# Side-chain choices in a minibinder against an OmpR family response regulator

The target was a DNA-binding response regulator of the OmpR family, possibly a single domain of the full protein.

Target sequence: MPETQVKPKVLVADDERVIADTLAIILNQSGFEATAVYSGEKAVETAKTLKPDMLISDVIMTDLNGIDAAIKIRALLPSCKILLFSGQAATADLLDRARVQGHEFEILAKPVHPQDLLARLRS

The binder was a helical miniprotein of 79 residues.

Starting sequence: SRKVRRLMKLIVKASREGVDNVNEIIKALKEVIRDEKRPKLKRSLKRLLRELKEAKKIGPKAILNVGEEILLFLIANLG

Predicted starting complex, target first:
Amino acid sequence: MPETQVKPKVLVADDERVIADTLAIILNQSGFEATAVYSGEKAVETAKTLKPDMLISDVIMTDLNGIDAAIKIRALLPSCKILLFSGQAATADLLDRARVQGHEFEILAKPVHPQDLLARLRS
Amino acid sequence: SRKVRRLMKLIVKASREGVDNVNEIIKALKEVIRDEKRPKLKRSLKRLLRELKEAKKIGPKAILNVGEEILLFLIANLG
């Protein structure tokens, strides 16, 4: 019997297209409705219409970084759950600056472990 | 690594366009295996290669299922 449940919508942002596409494939097979975008600015634009339940974003992106995108999306969608991928000491400075501005985010360490990702999204 | 990304791109392509490229995926996976120096990860990749070759005998859905397992492994361990 097919399930008729509404799947949580996840926006996946990573300027490495193959990574964003891969995560979307994994999520779409795991009970989510995932949409991949490849820049921070596109993530903010898409969030306005998609109104995702969750954002997963890399921190380091070339246009609008993932922290700044997440801040904008949180302002637009206060109940959107946000997870940032952080793998480098260099992202610590960006996270610290956001923290000083009153923004803290849940962090997934790179490399991304699918079981940890799924557990964080379902919690 | 460039070889891991190429392998991932080939599998994503198969998910979108069909599994006509399965032999390219097999070849790319063999290259990733050859370069992997960590014994536990190398053994896991070899298991995935065997599963992919078996899936080729079964059909497109089996190939895509193993492809997804490969993507999960790559992003968790090599991405």

The site centred on a target helix running from Val18 to Gln29, together with Glu16 and the stretch from Pro111 to Pro114. At the start, binder helix 1 lay against target Glu16, Val18, Asp21, Thr22 and Ile25, while binder helix 4 reached from the target helix to His113 and Pro114.

Each step modified the incumbent, the best design up to that point. However plausible they seem, all structures and binding effects here were computed, not measured.

## 1. Ser15 to Asn

Carrying Ser15 to Asn, the binder was predicted to bind better than the starting design. Serine, on helix 1, had only grazed target Ile25, whereas asparagine packed against it, so the extra reach probably helped. The variant became the incumbent.

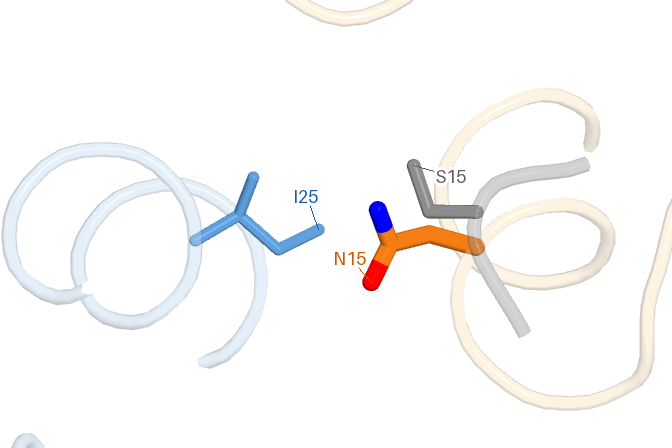
Binder Ser15 to Asn beside target Ile25, with the old side chain in gray, the new one in orange and the target in blue. Throughout, dashed lines are the polar contacts of just the one model drawn; the text goes by what most predictions agree on, which may be fewer bonds.

## 2. Asn15 to Asp and Leu71 to Ile

With Asn15 to Asp and Leu71 to Ile, predicted binding went down sharply. Asn15 had rested on target Ile25, and Leu71, on helix 4, on target Thr22 and Ile25. The variant could not be placed reliably. Either a charge beside a hydrophobic residue or isoleucine's branching near the backbone might have been responsible. Neither substitution was kept.

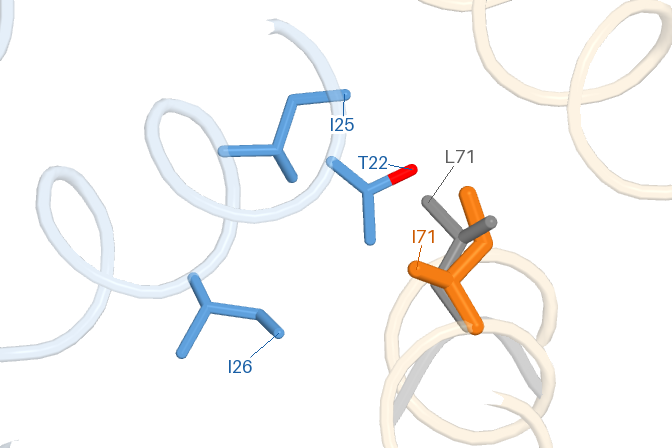
Binder Leu71 to Ile, overlaid on the earlier pose, with target Thr22, Ile25 and Ile26.

## 3. Arg50 to Lys

After Arg50 to Lys, modelled binding held steady versus the incumbent. Neither side chain at this helix 3 position made lasting contact with the target, and the positive charge was conserved. Arg50 stayed.

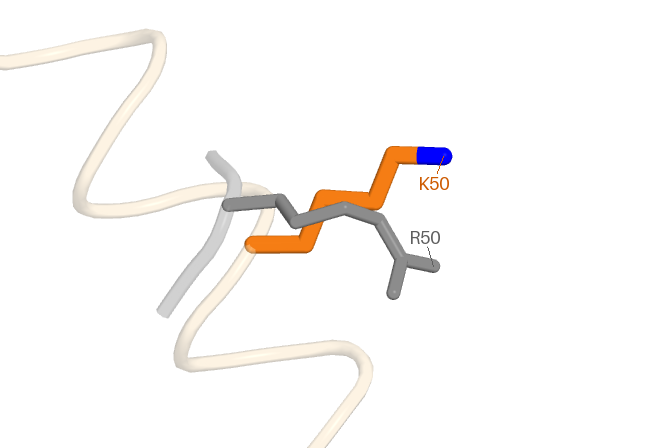
Binder Arg50 to Lys, with no target residue near enough to be drawn.

## 4. Arg5 to Glu and Ile75 to Arg

Taken as a pair, Arg5 to Glu and Ile75 to Arg were expected to make binding far less tight. Arg5 had formed a salt bridge with target Glu16, and Ile75 had nestled against target Thr22, Leu23 and Pro114. No dependable binding arrangement emerged. Facing one acid with another and forcing a long, charged residue into a largely nonpolar patch were both plausible causes. The incumbent stood.

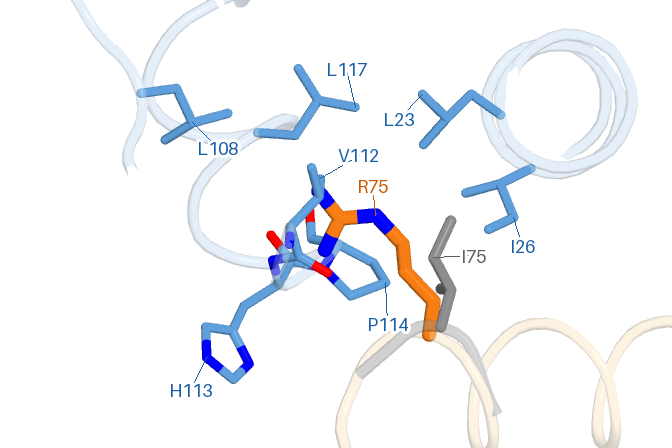
Binder Ile75 to Arg, overlaid on the earlier pose, among target residues including Leu23, Ile26 and Pro114.

## 5. Leu71 to His

Against the incumbent, Leu71 to His was much weaker in predicted binding. Leucine had covered target Thr22 and Ile25, but with histidine the binder's position became uncertain. A flat, polar ring presumably fitted this surface less well than an aliphatic side chain. Leu71 was retained.

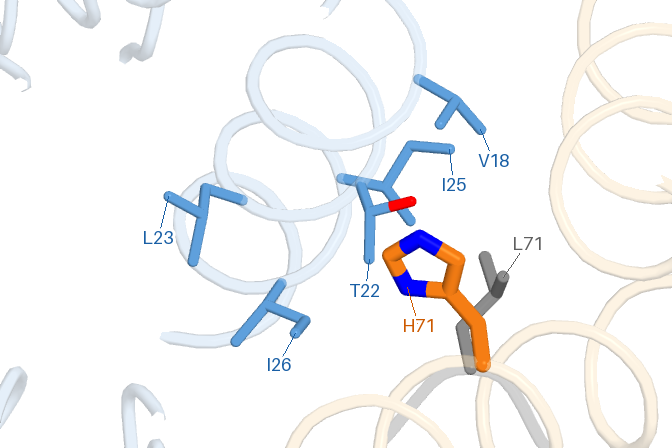
Binder Leu71 to His, overlaid on the earlier pose, near target residues including Thr22, Ile25 and Ile26.

## 6. Met8 to Leu

Carrying Met8 to Leu, the binder was predicted to bind far worse than the incumbent. Methionine, on helix 1, had lain against target Thr22, and the leucine variant gave no trustworthy pose. Both residues are hydrophobic, which suggested that methionine's slender, flexible shape mattered. Met8 stayed.

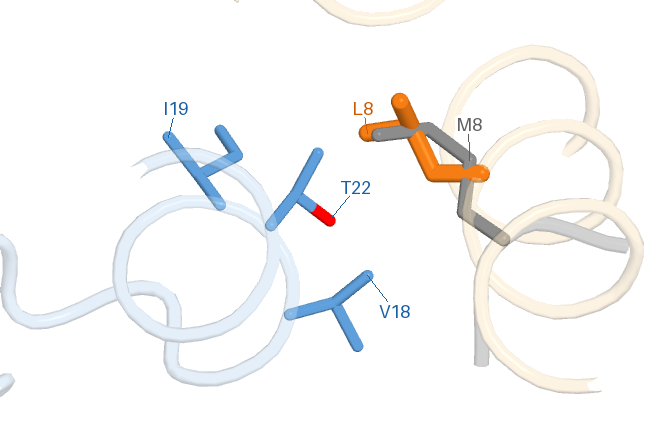
Binder Met8 to Leu with target Val18, Ile19 and Thr22.

## 7. Arg16 to Lys and Glu68 to Leu

With Arg16 to Lys and Glu68 to Leu, computed binding went up. In the incumbent, Arg16 only brushed target Asp21, whereas lysine formed a salt bridge with it. On helix 4, Glu68 had packed against target Ile25 and Gln29, while leucine met Ile26 and Gln29. Better charge pairing, a more hydrophobic contact or both could have accounted for the gain. Both substitutions were carried forward.

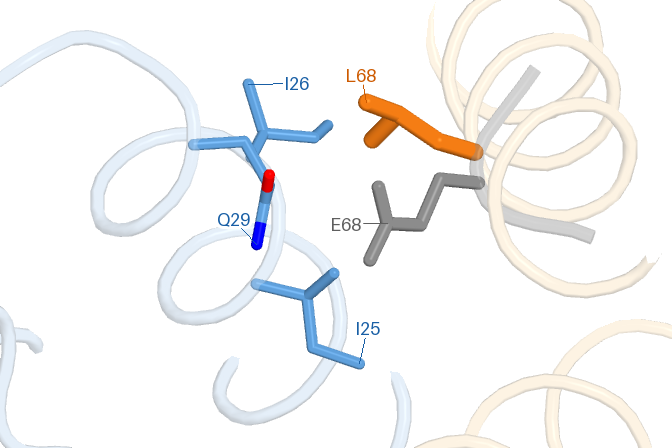
Binder Glu68 to Leu with target Ile25, Ile26 and Gln29.

## 8. Leu71 to Tyr and Ala76 to Thr

After Leu71 to Tyr and Ala76 to Thr, modelled binding deteriorated severely versus the incumbent. Leu71 had sat on target Thr22 and Ile25, and Ala76 had skimmed target Pro111 to Pro114. Both replacements added bulk, so crowding was possible, but there was no reliable pose in which to check. The pair was dropped.

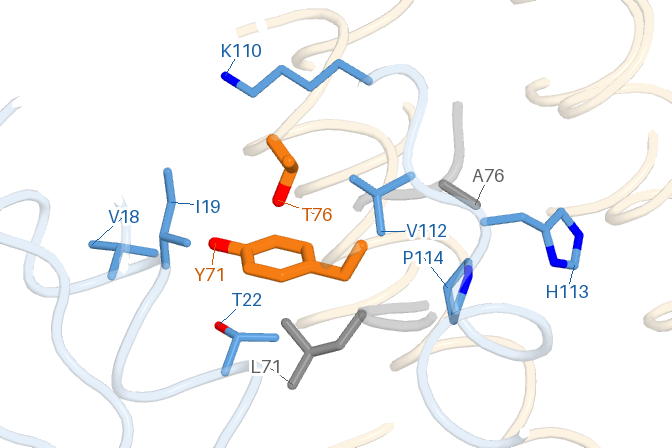
Binder Leu71 to Tyr and Ala76 to Thr, with target residues including Val18, Thr22, His113 and Pro114.

## 9. Arg5 to Asn

Taken alone, Arg5 to Asn was expected to make the design bind less tightly than the incumbent. Arginine had packed against target Glu16 and Ile19 and paired with the charge of Glu16. The shorter, neutral asparagine scarcely reached target Val18. A new contact between binder Met8 and target Val18 apparently did not compensate, and Arg5 was kept.

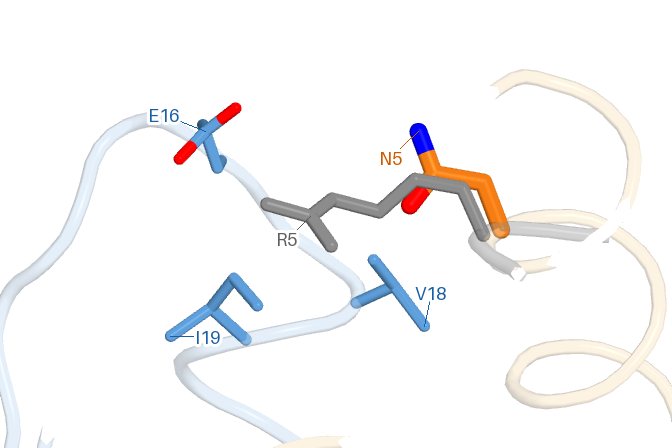
Binder Arg5 to Asn with target Glu16, Val18 and Ile19.

## 10. Arg5 to His and Leu71 to Met

Against the incumbent, Arg5 to His with Leu71 to Met was far weaker in predicted binding. The complex could not be modelled with confidence. Histidine, short and mostly uncharged, was unlikely to preserve the salt bridge to target Glu16, and methionine may have fitted target Thr22 and Ile25 less snugly than leucine. Neither was adopted.

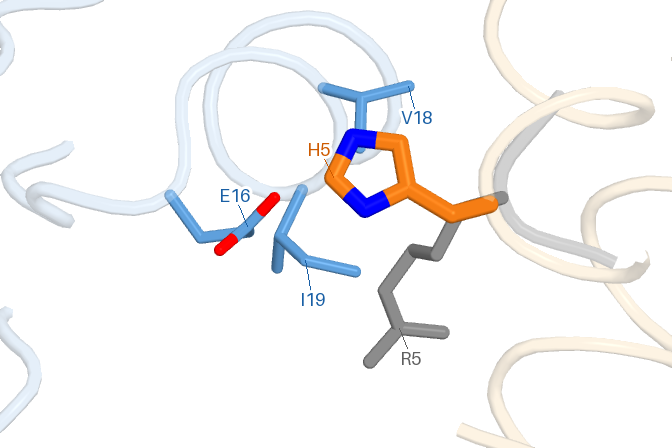
Binder Arg5 to His with target Glu16, Val18 and Ile19.

## 11. Leu68 to Asn

Carrying Leu68 to Asn, the binder was predicted to bind much like the incumbent. Asparagine kept the contact with target Gln29 but gave up target Ile26. A hydrophobic residue therefore seemed dispensable here, although this did not settle which substitution had helped in step 7. Leu68 remained.

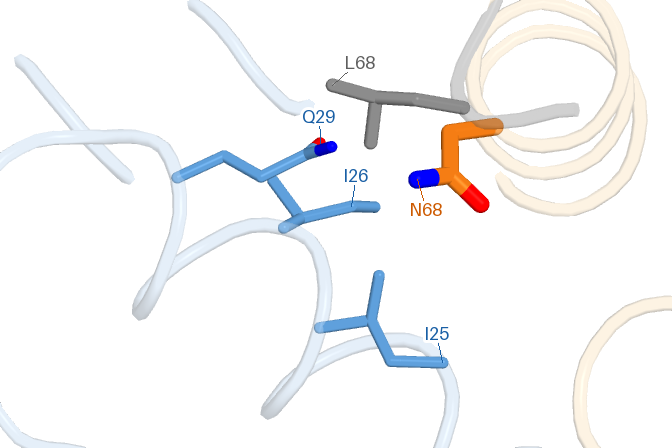
Binder Leu68 to Asn with target Ile25, Ile26 and Gln29.

## 12. Val12 to Ile and Ser44 to Thr

With Val12 to Ile and Ser44 to Thr, computed binding went down. Isoleucine kept valine's contacts with target Asp21 and Ile25 and added Val18. Binder Met8 also reached target Val18, but binder Arg5 stopped packing against target Glu16. Position 44, on helix 3, had no persistent target contact in either form. The larger residue at 12 may have shifted helix 1, though an indirect effect of Thr44 could not be excluded. Both were discarded.

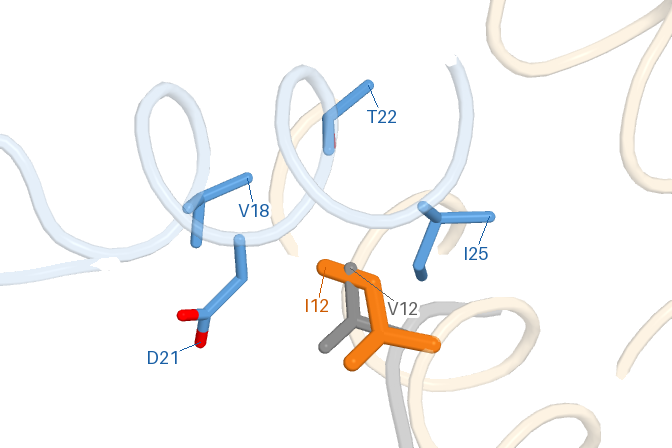
Binder Val12 to Ile with target Val18, Asp21, Thr22 and Ile25.

## 13. Leu72 to Lys

After Leu72 to Lys, modelled binding improved greatly over the incumbent. Both residues, on helix 4, packed against target Ile26 and Pro114; lysine can do this with its carbon chain while leaving its charge in water. The only new feature was binder Lys16 lying near the like-charged target Arg17, so the contacts did not explain the gain. Lys72 was carried forward.

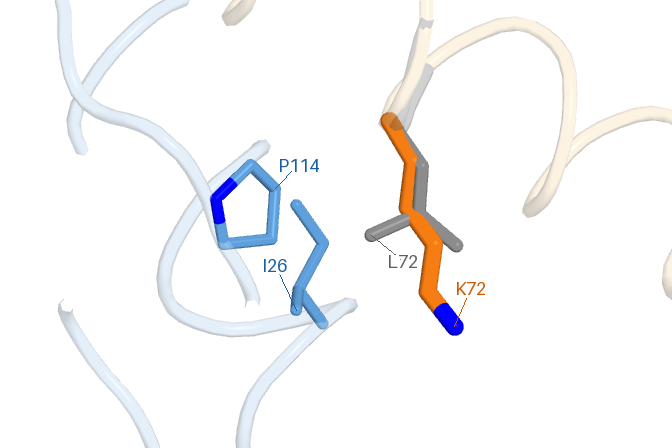
Binder Leu72 to Lys with target Ile26 and Pro114.

## 14. Ala76 to Ser

Taken alone, the Ala76 to Ser variant was expected to bind about as tightly as the incumbent. Alanine had rested on target His113, while serine made only glancing contact with target Pro111 to Pro114. Binder Lys16 also no longer sat near target Arg17. Another small residue thus seemed tolerable, but Ala76 stayed.

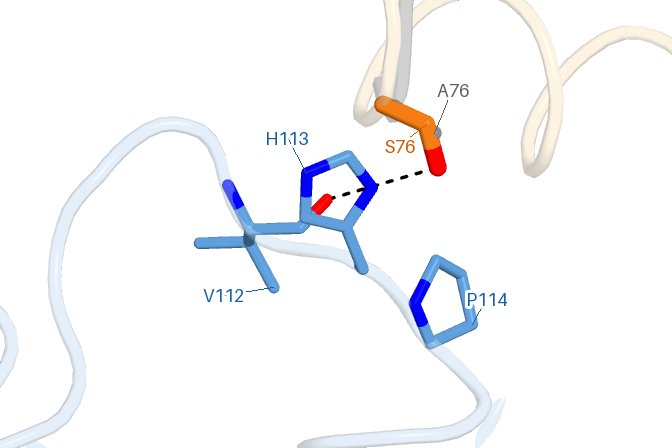
Binder Ala76 to Ser with target Val112, His113 and Pro114.

## 15. Asn15 to Phe and Leu78 to Pro

Against the incumbent, Asn15 to Phe with Leu78 to Pro was stronger in predicted binding. Phenylalanine met target Ile25, as asparagine had, but offered a broader nonpolar face. In the loop after helix 4, Leu78 had lacked a stable target contact, whereas proline settled against target Pro111. Either could have contributed, and both entered the incumbent.

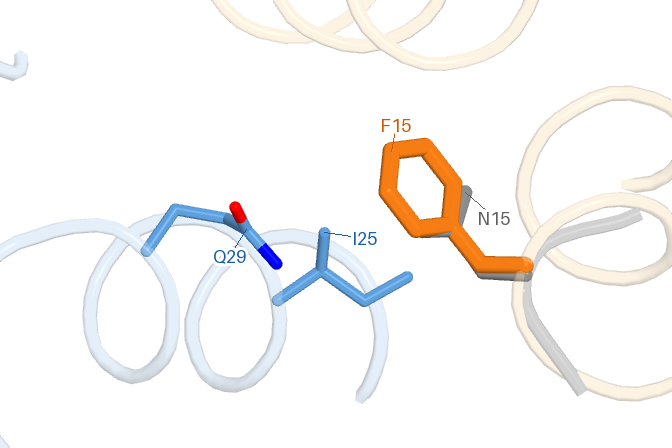
Binder Asn15 to Phe with target Ile25 and Gln29.

## 16. Lys72 to Phe and Ala76 to Val

Carrying Lys72 to Phe and Ala76 to Val, the binder was predicted to bind far worse than the incumbent. Phenylalanine still met target Ile26 and Pro114, and valine added target Pro114 to alanine's contact with His113. However, binder Leu71 lost its packing against target Ile25. The extra bulk may have displaced helix 4, or the benefit of lysine may simply have been forfeited. Neither was kept.

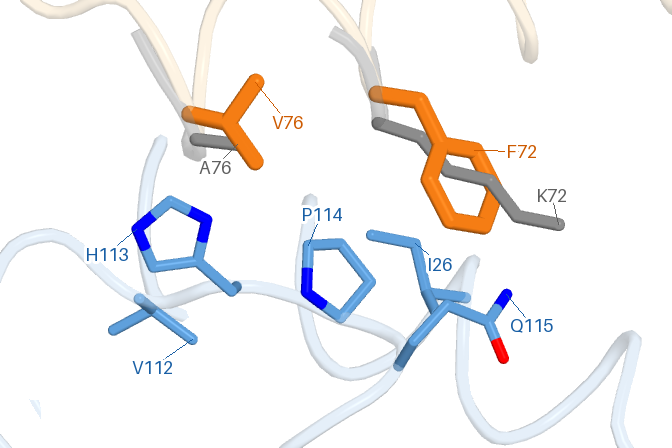
Binder Lys72 to Phe and Ala76 to Val, with target residues including Ile26, His113 and Pro114.

## 17. Arg5 to Lys and Leu71 to Asp

With Arg5 to Lys and Leu71 to Asp, computed binding went down. Lysine preserved the salt bridge to target Glu16, although its packing moved to target Val18. Aspartate held target Thr22 but lost Ile25. Binder Met8 and Ile75 gained contacts with target Ile19 and Val112, respectively. Replacing leucine with a short acid seemed the likelier cost, but it was not tested separately. The incumbent stood.

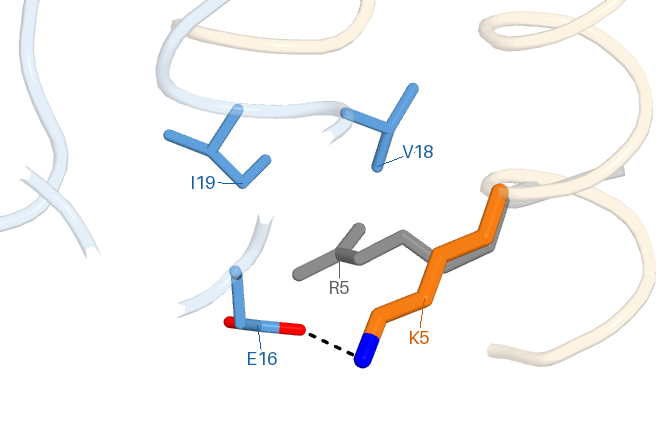
Binder Arg5 to Lys with target Glu16, Val18 and Ile19.

## The final design

The best design was that of step 15, which differed from the start by Ser15 to Phe, Arg16 to Lys, Glu68 to Leu, Leu72 to Lys and Leu78 to Pro. It was predicted to bind far better than the start, with a confidently modelled interface.

Final sequence: SRKVRRLMKLIVKAFKEGVDNVNEIIKALKEVIRDEKRPKLKRSLKRLLRELKEAKKIGPKAILNVGLEILKFLIANPG

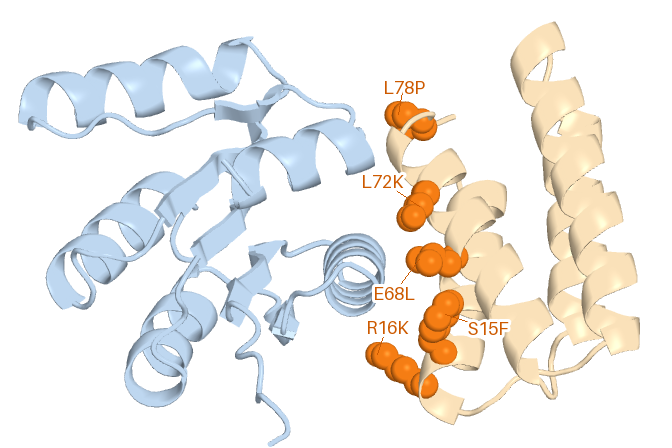
The final complex, with the target in pale blue, the binder in pale orange and side chains that differ from the start as orange spheres.

## What the target wanted from a binder

The predictions favored a hydrophobic centre of binder Met8, Val12, Leu71 and Ile75 around target Thr22, Leu23 and Ile25. Leucine at 8 and histidine at 71 were each very costly alone. Every other variant at 12, 71 or 75 also fared worse, though always alongside a second substitution.

Around that centre, the predictions favored positive binder residues facing the target's acids: Arg5 at Glu16 and, less certainly, Lys16 at Asp21. They strongly preferred lysine to leucine at binder position 72, and favored a residue at 15 long enough to reach target Ile25. Phe15 and Pro78 were supported only as a pair. Binder position 68 accepted leucine or asparagine, and 76 accepted alanine or serine.

The changes to avoid, on these predictions, were reshaping the hydrophobic centre, putting polar or charged groups into it, removing the positive charge at binder position 5, and adding bulk at 72 and 76 together.